# Fitting a helical minibinder to a Burkholderiales CHRD domain protein

A phenylalanine sits on one of the strands of our target, a CHRD domain-containing protein from Burkholderiales. Around it lies a binding site made of small, mostly nonpolar strand residues, bordered by loops and by a helix carrying leucines and arginines.

The target sequence: MRTLVAAAAAVSAFVSVPANAAIDIYAAVLLGANECSGTTCGTFGDPDGFGAASVLIDNLTNEVSWVITVNDVDPVTAAHIHFAPAGTNGPVRIDFSGQLSGSVVDTDAAFITPTSFVDKYVNVHTPLFPGGAIRGQLIYVASVTSPIPEPSAYGLMLAGLGGVLLVARRRRTSSRD

The starting design, a 63-residue minibinder: QSDSKKQAKKLAILLIDIQIDFLKKAMYKDENGKYPYGVNDKHVEKIKDIIDEYKEAKKELEQ

Here is the predicted structure of the unmutated complex.
């Protein structure tokens, strides 16, 4: 229980932050039925797996942040954002490095165009479903444009949230002794 | 005690509330009897479990 909430004062000390910084927030449910082989979908993922994803895209810094919770999906071997519409597959765009929460800065110049208007999905892989266990298209749900003064505060918030969610899950499962 | 800690906590609570709202929409059938994001009846219990995890996380942050 070492990761309940983390906040660092250093986040606020250095950065001159624009008053109108925009963070676009996306959400998805992740289902096995959404996994595809070519343009055929419905039967290739984990029929019992489920997940929920949040993805934050900072349009000023290009920081992409994520938190994923999963149910009946184990063990996770990889997780990604891909660019494709529902019903087909696209290339990996953001590699989550097998982490269910985290952030990266998206520096690929070929994708400098606003990622908020591109069809994108999250998926999660397991050993039994190496092509993808659960998948969901990202749905825009909100933007936070003010008063968030510090870019690195989002990374700190997501690390803290991921830690608190892990603790909450352990409490719910600890009765299995 | 710093304003940065307060802002990070507020952002985490906001994200929790947004995610709970999204998940509630996912588990309630629309006027046509369809789930709006492609879930089915067996997923509803998994969604409820995840919502409870988010609610517990919010409670921890509000202490």

The binder uses two helices and a connecting loop, and its second helix passes over that phenylalanine, the target's F50. Every structure and binding effect here is computed, and nothing is measured. Each variant is built on and compared with the template, the best design so far. Replacements always refer to the binder.

1. With E53->T, predicted affinity holds steady. In the binder's second helix, E53 rests against the target's A168 and R169 and forms a salt bridge with the latter. Threonine stays against both and hydrogen-bonds to the target's R172, while the binder's D49 takes over the bridge to R169. That exchange may cover the lost charge.

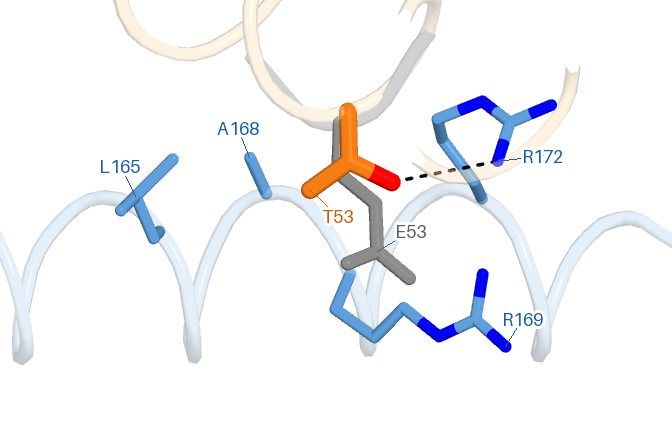
E53->T near the target's L165, A168, R169 and R172, with the old side chain in gray, the new one in orange and target residues in blue. Dashes in these pictures mark polar contacts in a single prediction; the text counts only contacts that most of the models share.

2. The predicted effect of D52->E is neutral. The longer acid still lies against the target's R172 but gives up the salt bridge that aspartate makes there. That particular pairing seems dispensable.

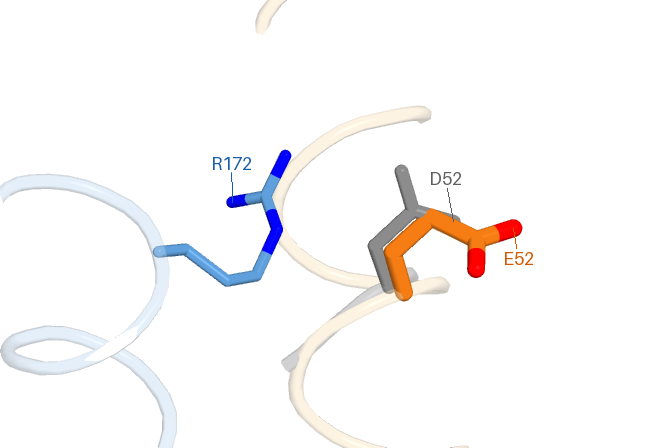
D52->E beside the target's R172.

3. Next is L23->W, and the computed verdict is a large loss. In the first helix, L23 touches the target's A52. Tryptophan spreads over the target's V29, F50 and G51 as well, while the binder's K46 loses its hold on the target's D48 backbone and N71. The big ring probably crowds the space where the second helix settles, so extra contact need not mean a better fit.

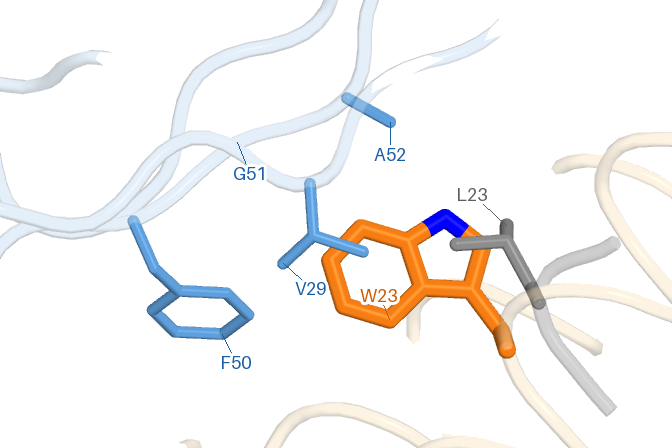
L23->W with the target's V29, F50, G51 and A52.

4. After S4->F, the binder is expected to bind as before. S4, near the start of the first helix, has no lasting contact with the target, whereas phenylalanine reaches the target's I148 and A153. Elsewhere, the binder's K42 loses its salt bridge to the target's D48. The new greasy patch brings no net benefit, so the template stays.

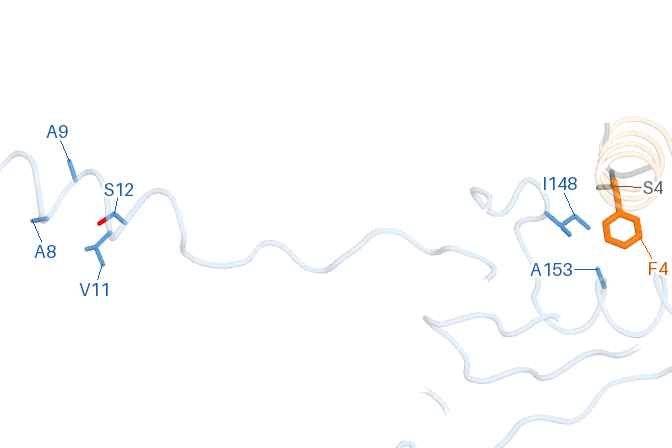
S4->F with the target's A8, A9, V11, S12, I148 and A153.

5. Shortening an acid through E56->D leaves modelled affinity about the same. E56, late in the second helix, leans on the target's A168, which aspartate only grazes. A charged side chain against a lone methyl group probably contributes little in the first place.

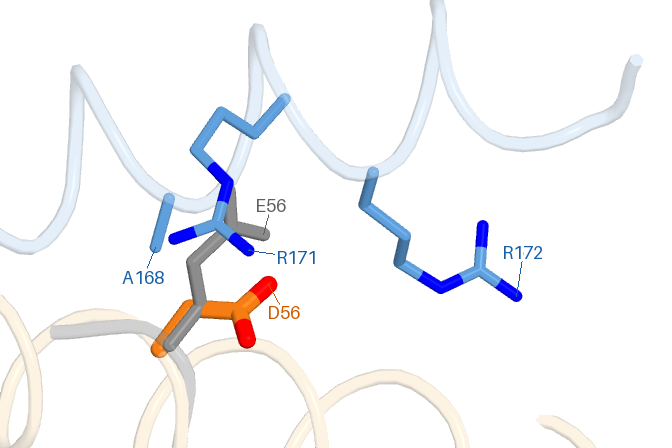
E56->D near the target's A168, R171 and R172.

6. The effect of K46->M on computed binding is neutral. In the second helix, K46 lies along the target's F50 and N71, hydrogen-bonds to its D48 backbone and forms a salt bridge with its D72. Methionine keeps only the contacts with F50 and N71, suggesting that the body of the side chain matters more than its charged tip.

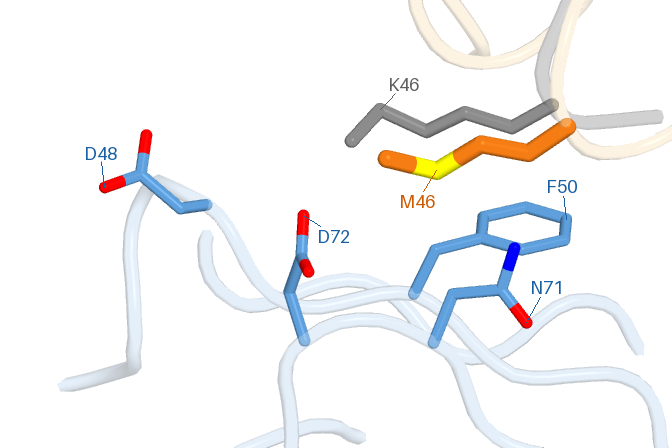
K46->M with the target's D48, F50, N71 and D72.

7. For Q7->K/A57->E, the predicted verdict is a loss. Q7 only brushes the target's P147, while lysine forms a salt bridge with the target's E150. A57 nestles against the target's V164 and L165, where glutamate finds no stable contact. The binder shifts, and its L11, A12 and I16 lose contacts with the target's Y154, M157 and L161. A charge facing nonpolar residues is a plausible cause, but neither replacement is tested alone.

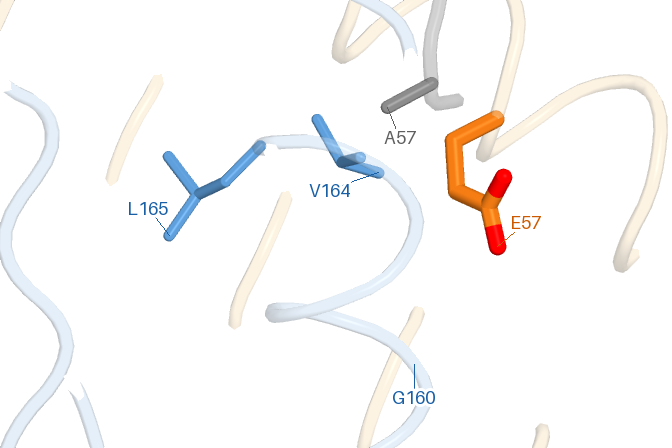
A57->E near the target's G160, V164 and L165.

8. After Q19->M, the binder is predicted to bind more tightly. From the first helix, Q19 hydrogen-bonds to the target's S54 and A53 backbone. Methionine trades those bonds for close contact with the target's A27 and S54. Burying an amide means stripping away its water, so a flexible nonpolar chain may suit this alanine-rich surface better. This variant becomes the template.

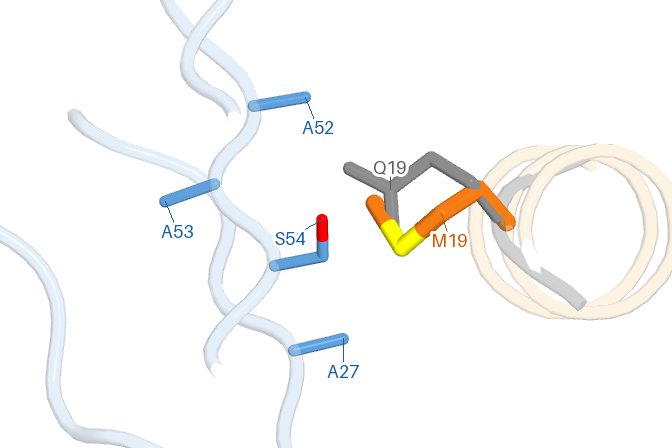
Q19->M with the target's A27, A52, A53 and S54.

9. Changing the new template through K46->H leaves predicted affinity steady. Histidine gives up lysine's bonds to the target's D48 and D72, but sits against its F50, N71 and D72 and hydrogen-bonds to N71. As with methionine, keeping F50 and N71 covered seems to be enough, and lysine stays.

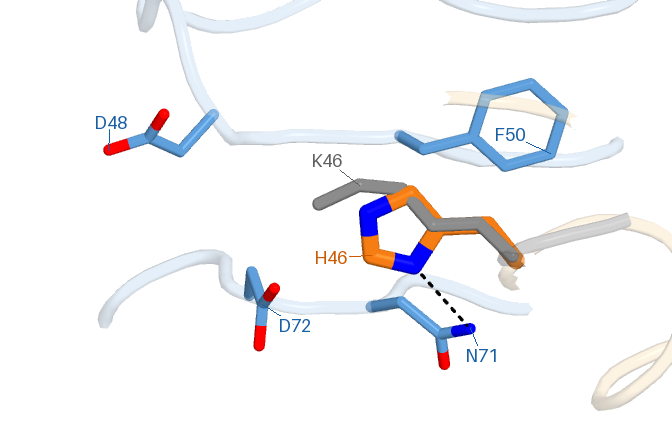
K46->H with the target's D48, F50, N71 and D72.

10. The modelled effect of H43->I is strongly detrimental. Early in the second helix, H43 touches the target's L31 and F50, while isoleucine reaches only L31. Farther along, the binder's D49 and D52 lose their salt bridges to the target's R172, and its Y54 leaves the target's T69. A β-branched side chain may seat this helix poorly, though the contacts do not settle the cause.

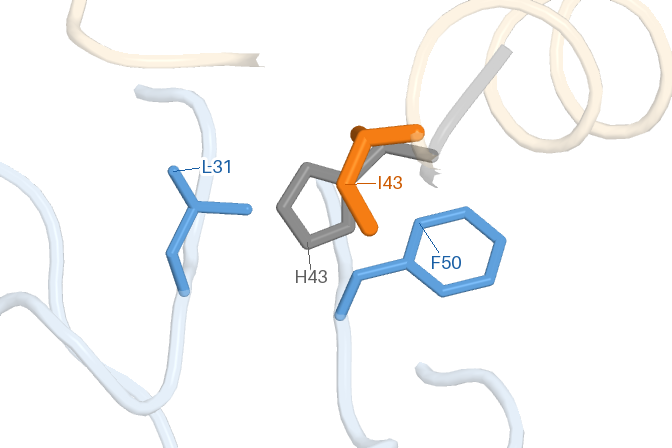
H43->I beside the target's L31 and F50.

11. Y37->R draws a neutral computed verdict. In the binder's loop, tyrosine rests on the target's I139. Arginine keeps that contact and also reaches the target's V29, presumably using its long hydrocarbon stem in place of the ring.

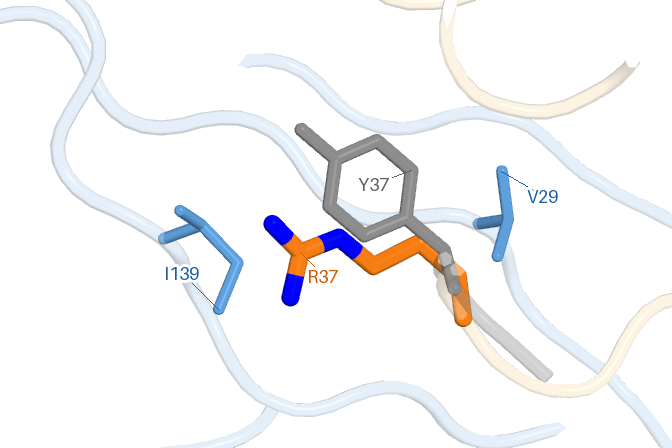
Y37->R beside the target's V29 and I139.

12. After L15->I/E56->D, the binder is expected to bind as before. In the first helix, L15 touches the target's S54 and L56, whereas isoleucine touches its L56 and M157, staying in nonpolar company. D56 trades the target's A168 for a salt bridge with its R172, as the binder's D49 loses its own. Since E56->D was neutral earlier, both replacements appear tolerated.

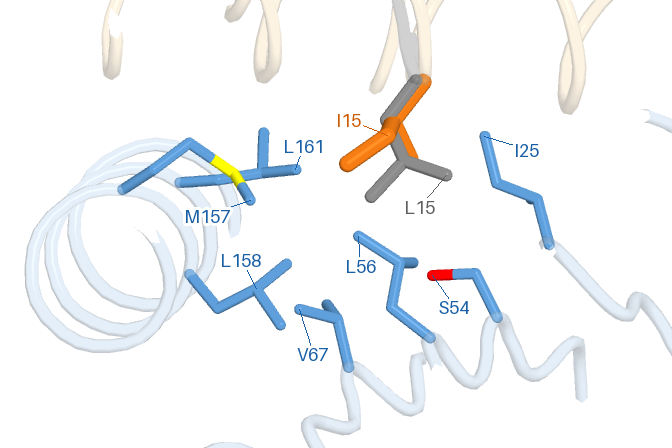
L15->I with the target's I25, S54, L56, V67, M157, L158 and L161.

13. With Y54->K, predicted affinity is essentially unchanged. Y54, in the second helix, lies against the target's T69 and L165. Lysine lets go of L165 and hydrogen-bonds to T69, which the binder's I50 now touches too. These new contacts may make up for the missing ring.

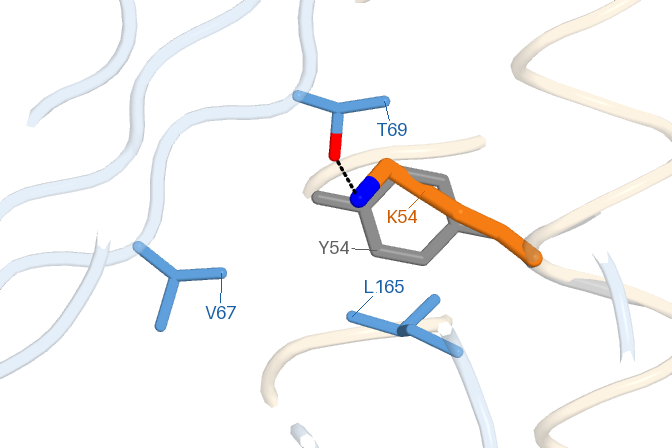
Y54->K near the target's V67, T69 and L165.

14. The predicted effect of G38->Q/H43->D is favorable. In the binder's loop, G38 scarcely reaches the target's L31. Glutamine settles against the target's N34 and Q137, hydrogen-bonding to the Q137 backbone and, through its own backbone, to N34. D43 keeps the target's L31 but leaves its F50, which the binder's D49 now touches, while the binder's L23 slips off the target's A52. Isoleucine at 43 also left F50, so that loss alone cannot explain its poor showing. Anchoring the loop may help here, but neither replacement can take the credit separately. Both enter the template.

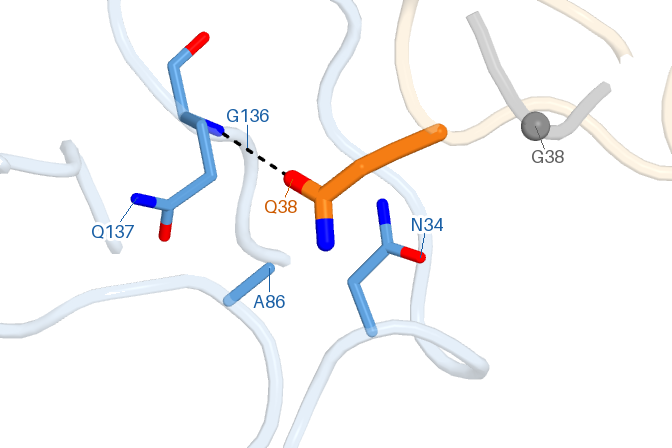
G38->Q with the target's N34, A86, G136 and Q137.

15. For L11->V, the modelled verdict is neutral. L11, in the first helix, meets the target's M157. The smaller valine keeps that contact and adds the target's Y154, while the binder's L15 loses the target's I25. Either nonpolar side chain seems adequate.

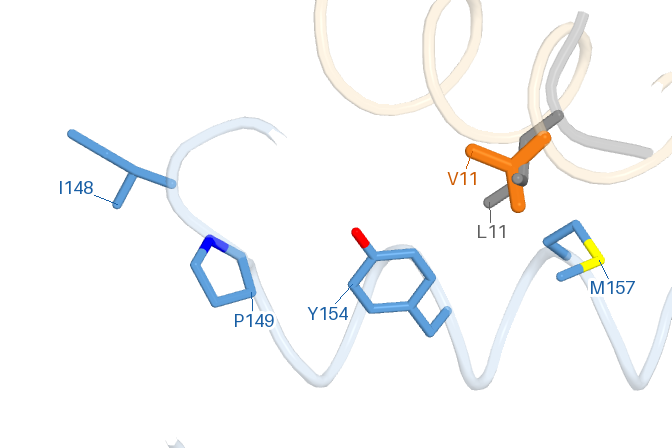
L11->V with the target's I148, P149, Y154 and M157.

16. After L14->M, the binder is predicted to bind much as it did. Both side chains reach from the first helix to the target's V144, and their similar size and greasiness probably make them interchangeable.

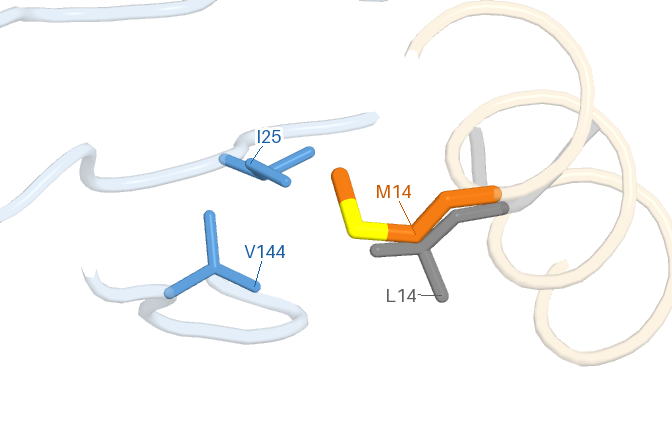
L14->M near the target's I25 and V144.

The best design overall is variant 14, which carries Q19->M/G38->Q/H43->D. It is predicted to bind better than the starting design, and its interface is modelled with confidence.

Its sequence: QSDSKKQAKKLAILLIDIMIDFLKKAMYKDENGKYPYQVNDKDVEKIKDIIDEYKEAKKELEQ

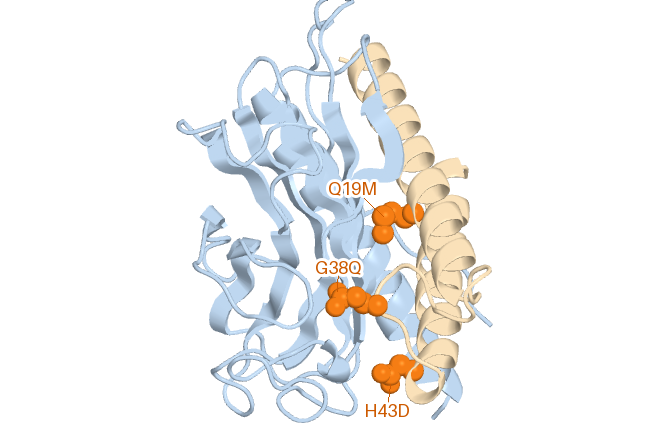
The final complex, with the target in pale blue, the binder in pale orange and side chains that differ from the start as orange spheres.

So what does this target want? The predictions favor a nonpolar face on the binder's first helix: L15 against the target's I25, L56, M157 and L161, I18 and F22 on its strands, and methionine rather than glutamine at 19, over its A27 and S54. Modest nonpolar swaps at binder positions 11, 14 and 15 make little predicted difference. The predictions also favor glutamine at 38, bonded to the target's N34 and Q137, together with aspartate at 43.

On the binder's second helix, position 46 takes lysine, methionine or histidine, each able to cover the target's F50 alongside the binder's I50. Acids face the target's arginines, though the salt bridges tested individually appear expendable, and the small A57 fits against the target's V164 and L165. The predictions argue against tryptophan at binder position 23, isoleucine at 43, and glutamate at 57, at least when paired with lysine at 7.